Q: How does a small protein grip a site that mixes greasy side chains, a strand whose backbone can take hydrogen bonds, and scattered charges? The site is on a PfkB family carbohydrate kinase from Mycoplasmopsis cynos, and the design is a 91-residue minibinder.

The target sequence, possibly one domain of the protein: MKKNFNFSINNEKELINSMKTLQNFGAKNIIVSMDKNGSYLLTESNKLYKASIIKKVDVISATAAGDTMVSIFAANYLKTNNAAESLKLASSAVAGTVNSRWLGDSLKTKKFLSYINVEEL

The starting binder: DPDRRVRATIERPVDPRFVALRIEALRPDGTPVPGVVIHALADSEAAARRFARRIIANLDAPVTVRDPDAVDGRPTGVRVSRERLREWLAQ

A: The binder's third strand pairs with the target backbone between Lys28 and Ser33, its first helix lies against target Phe25, and a loop reaches target Val70, Ala74 and Leu78. Every structure and outcome here comes from computation, with nothing measured. Each candidate is compared with the parent sequence, the best design up to that point.

Q: What does I55E, in the first helix, do?

A: Predicted affinity is lower. Binder Ile55 rests against target Phe25, and with glutamate there the binder has no reliable placement. A charge probably sits poorly against that aromatic ring.

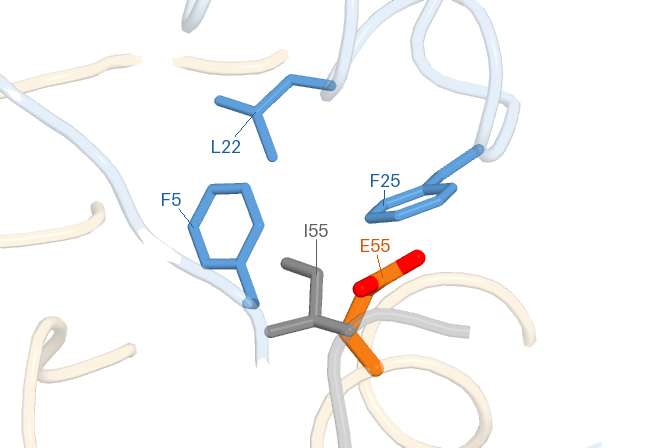
I55E near Phe5, Leu22 and Phe25, with the old side chain gray, the new one orange and target residues blue. Dashes in these pictures mark polar contacts in a single prediction; the text follows the consensus of the predictions, so the two can differ.

Q: And A40E, in the third strand?

A: It scores below the parent sequence. Binder Ala40 only grazes target Ala27, Asn29 and Ile30, and the glutamate version cannot be positioned with confidence. There may be too little room for a long, charged side chain.

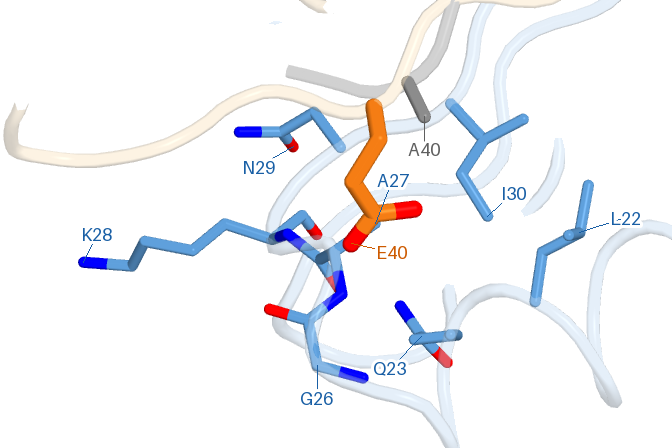
A40E laid onto the earlier pose, near target Leu22, Ala27, Asn29 and Ile30.

Q: How does R54L fare in the first helix?

A: Computed binding goes down. Binder Arg54 both leans on target Phe25 and hydrogen-bonds to its backbone. Leucine's side chain cannot supply that bond, which may be why the modelled complex becomes uncertain.

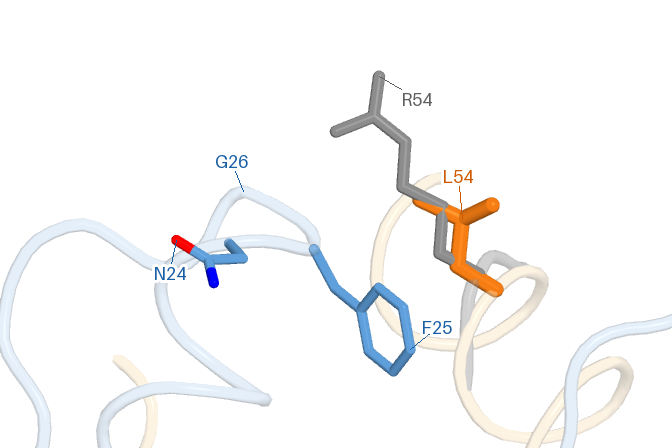
R54L beside target Asn24, Phe25 and Gly26.

Q: What about L41R, in the third strand?

A: The mutation is predicted to be harmless, but without a gain it is not kept. Binder Leu41 touches target Asn29, Ile31 and Phe73, and arginine trades that packing for a salt bridge with target Glu44. Both keep backbone hydrogen bonds to target Lys28 and Asn29, which may matter more than the side chain.

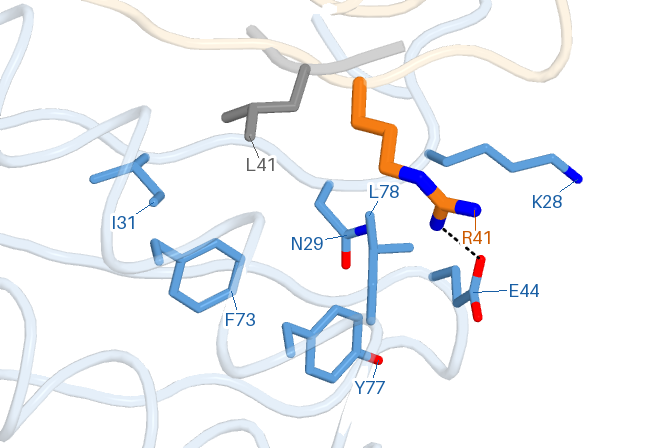
L41R among target Lys28, Asn29, Ile31, Glu44 and Phe73.

Q: Does G35A, in a loop, change anything?

A: It comes out about level, so glycine stays. Either residue only brushes target Ser33, Met34 and Asp35, and the extra methyl group seems to find little to do.

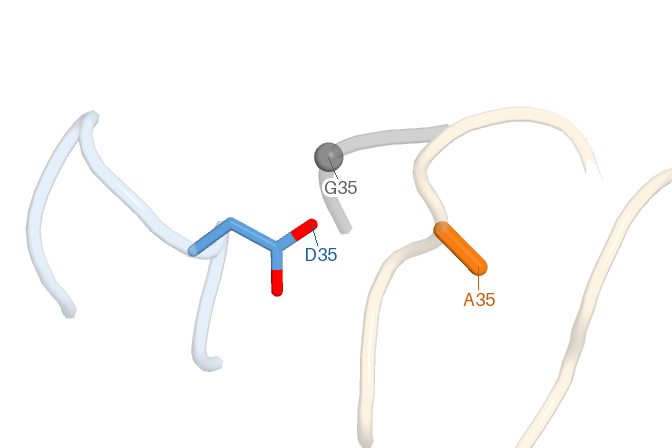
G35A next to target Asp35.

Q: What happens with I38N/D60H, in the third strand and a loop?

A: The pair comes out behind in the prediction, with no dependable binding arrangement. Binder Ile38 nestles among target Phe7, Leu22 and Val32, while binder Asp60 just reaches target Asn4. A polar amide in that hydrophobic cluster is a plausible cause, but the two mutations cannot be separated.

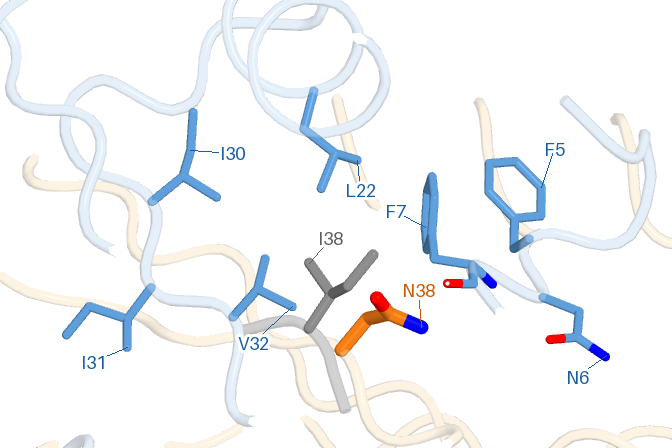
I38N with target Phe7, Leu22 and Val32 among its neighbours.

Q: Back in the first helix, how does R54I do?

A: It is predicted to be harmful. As with leucine, no convincing complex emerges. Isoleucine also lacks a side-chain donor for the backbone of target Phe25, suggesting that hydrophobic bulk cannot replace the arginine.

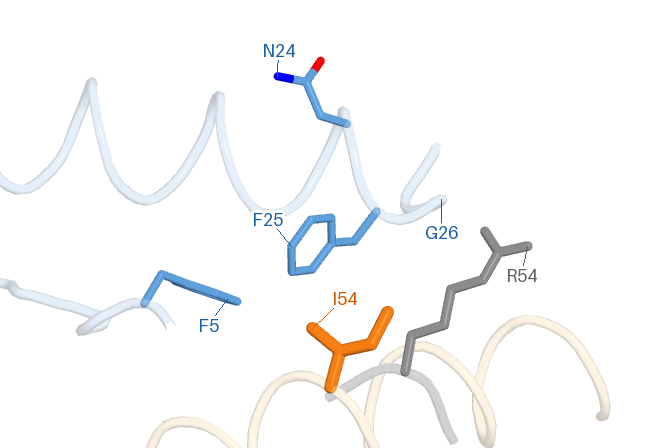
R54I near target Phe5, Asn24, Phe25 and Gly26.

Q: And the loop mutation A70L?

A: Predicted affinity is higher, and this candidate becomes the parent sequence. Neither alanine nor leucine touches the target consistently, so the contacts do not explain the gain.

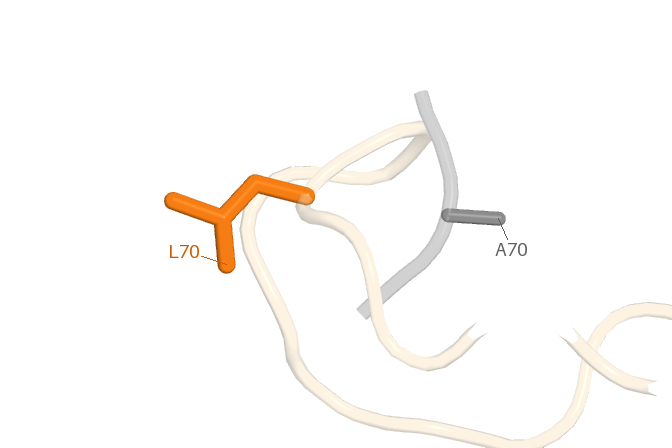
A70L, with the old binder laid onto the new pose and no target residue near enough to draw.

Q: What does R54P do in the first helix?

A: Computed binding goes down sharply. In the current parent sequence, Arg54 lies against target Phe25 and bonds to the backbone of target Asn24; with proline, the binder's placement is unresolved. Proline cannot make that bond and may also distort the helix.

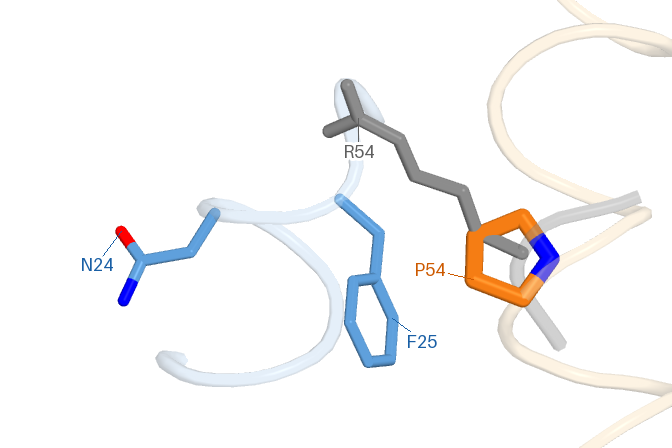
R54P beside target Asn24 and Phe25.

Q: How about L41A, shortening a third-strand side chain?

A: Predicted affinity is essentially unchanged, and leucine stays. The backbone bonds to target Lys28 and Asn29 survive, again suggesting that they are this position's main job. The binder shifts, and its His39 gains a hydrogen bond to target Ser33 and contact with target Ile31 and Met69.

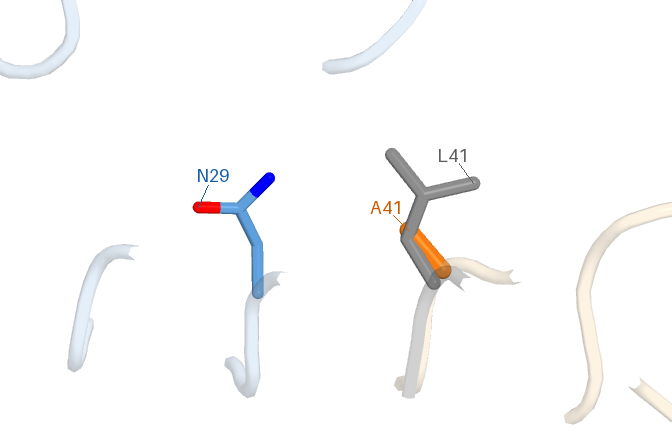
L41A next to target Asn29.

Q: What comes of A25R/R74V, in the second strand and a loop?

A: This candidate scores above the parent sequence, and both mutations are carried forward. Binder Arg25 reaches target Phe7, where alanine has no steady contact, and binder Ile23 picks up target Leu22. Position 74 makes no lasting contact either way. Arginine's long hydrocarbon stem may help cover the ring, though neither mutation can be credited alone.

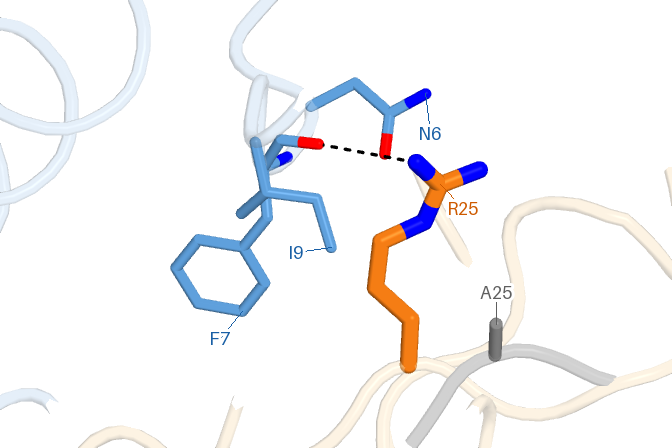
A25R near target Asn6, Phe7 and Ile9, with the old binder laid onto the new pose.

Q: And L41I/I55V, in the third strand and first helix?

A: Together they are predicted to be harmful. Binder Ile41 keeps leucine's contacts, and Val55 skims target Leu22 and Phe25, where Ile55 in this parent sequence skims only Phe25. Such similar contacts do not explain the loss or show which mutation causes it.

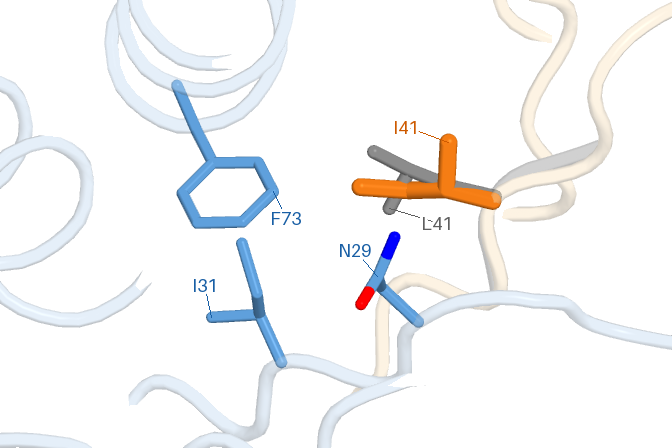
L41I among target Asn29, Ile31 and Phe73.

Q: E11R reverses a charge in the first strand. What follows?

A: Computed binding goes up, and the mutation joins the parent sequence. Binder Glu11 sits close to target Asp67, negative beside negative, whereas arginine forms a salt bridge with it. Turning repulsion into attraction is the likely reason for the gain.

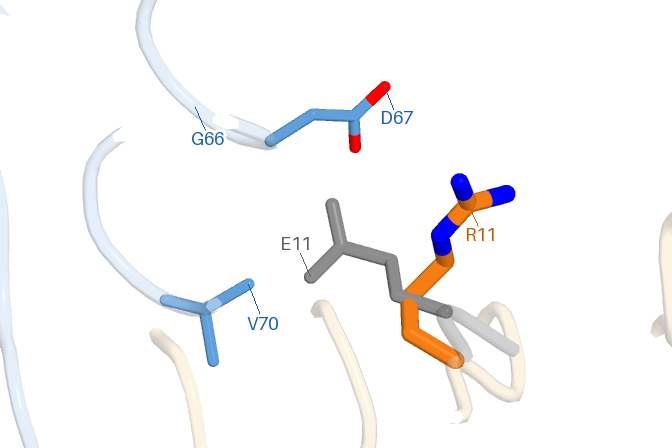
E11R near target Gly66, Asp67 and Val70.

Q: What about V37A, in the third strand?

A: It scores below the parent sequence. The backbone bond to target Ser33 remains, but binder Pro13 loses target Ser71 and binder His39 loses its packing against target Ile31. Valine favors strand geometry more than alanine does, so it may steady this segment.

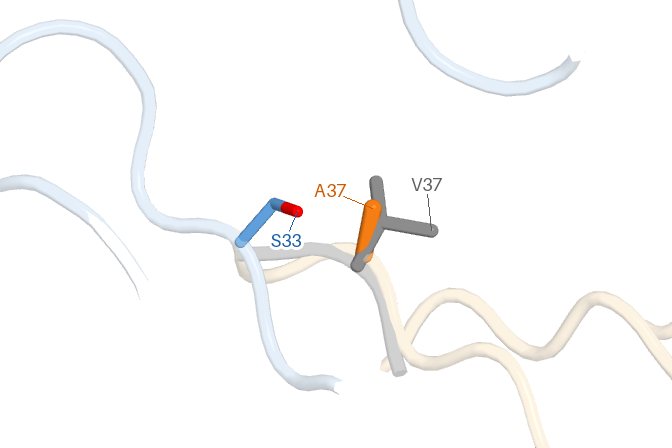
V37A beside target Ser33.

Q: How does H39L fare on the same strand?

A: Predicted affinity is much lower. Leucine keeps the backbone bond to target Ile31 and contact with Ile31 and Val70, but exchanges target Gly66 for Phe73. The binder moves, and its Leu41 stops packing against target Asn29 and Phe73. Histidine's flat, polar ring perhaps fits here in a way that leucine cannot.

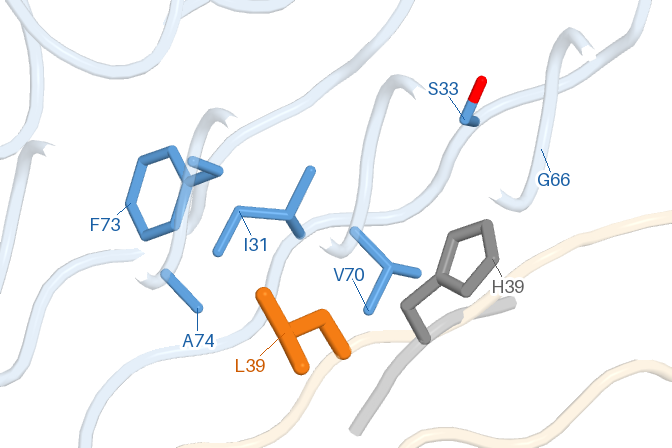
H39L among target Ile31, Ser33, Gly66, Val70 and Phe73.

Q: And A42V, further along that strand?

A: It is predicted to be helpful and is carried forward. Binder Ala42 has no steady contact, while valine lightly meets target Gly26, Ala27 and Lys28. That extra reach, or valine's preference for strands, could account for the gain.

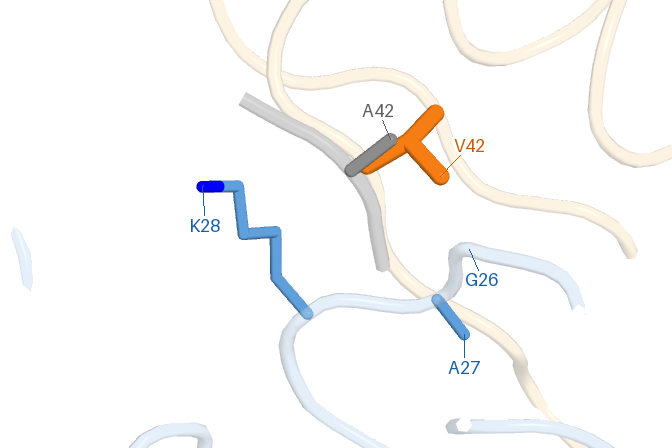
A42V near target Gly26, Ala27 and Lys28.

Q: What does I23D do in the second strand?

A: It comes out far behind in the prediction. Binder Ile23 presses against target Phe7, but aspartate holds no consistent contact. The binder shifts, its Pro13 losing target Val70 and Ser71 and its Phe18 losing target Leu78. The isoleucine may be a hydrophobic anchor that sets the overall orientation.

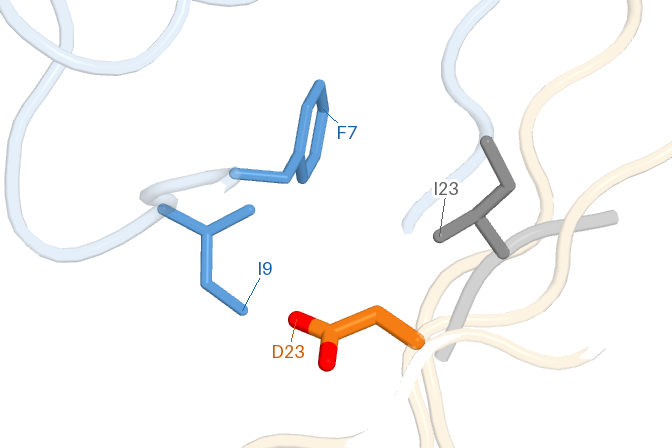
I23D near target Phe7 and Ile9, with the old binder laid onto the new pose.

Q: And the uncharged counterpart, I23N?

A: It also scores far below the parent sequence. Asparagine hardly reaches target Phe7, the binder moves, and the same loop contacts disappear. Since both replacements fare badly, lost hydrophobic packing is a likelier cause than charge alone.

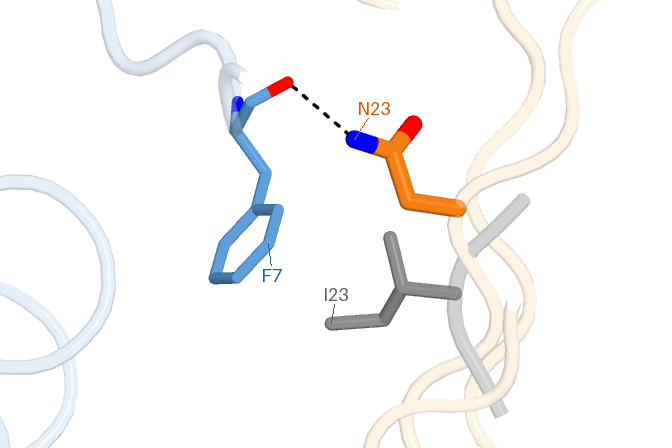
I23N beside target Phe7, with the old binder laid onto the new pose.

Q: Which design is best overall?

A: The one carrying E11R/A25R/A42V/A70L/R74V. Its predicted affinity is far higher than that of the starting binder, and its interface is modelled with confidence.

Its sequence: DPDRRVRATIRRPVDPRFVALRIERLRPDGTPVPGVVIHALVDSEAAARRFARRIIANLDAPVTVRDPDLVDGVPTGVRVSRERLREWLAQ

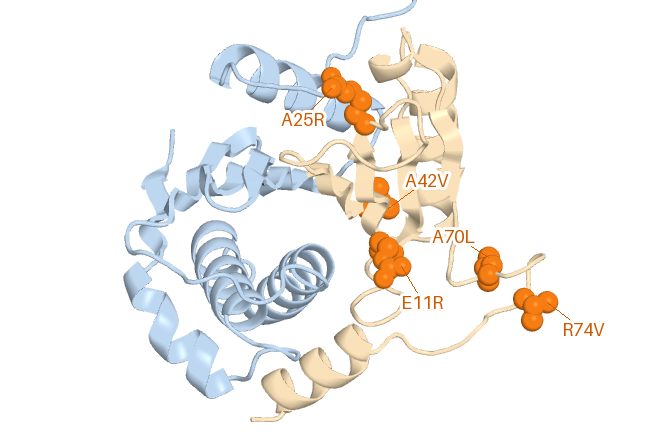
The whole final complex, with the target pale blue, the binder pale orange and side chains that differ from the start as orange spheres.

Q: So what does this target want from a binder?

A: The predictions favor a strand that pairs with the target backbone through binder positions 37, 39 and 41. They prefer valine to alanine at 37 and 42, and histidine to leucine at 39, while 41 accepts leucine, arginine or alanine.

Around that strand, they favor hydrophobic cover: binder Ile23 and Ile38 against target Phe7, joined by binder Arg25, and binder Phe51 and Ile55 against target Phe25. Binder Pro13 and Phe18 cover the target helix from Val70 to Leu78, though neither they nor Phe51 are varied. Two binder arginines supply the favored polar contacts, Arg11 opposite target Asp67 and Arg54 bonding to the backbone at target Phe25. Leucine is also preferred at binder position 70, for no evident reason.

What the predictions disfavor in the binder is a polar residue at 23, and possibly at 38; glutamate at 11, 40 or 55; and a nonpolar replacement for Arg54, above all proline.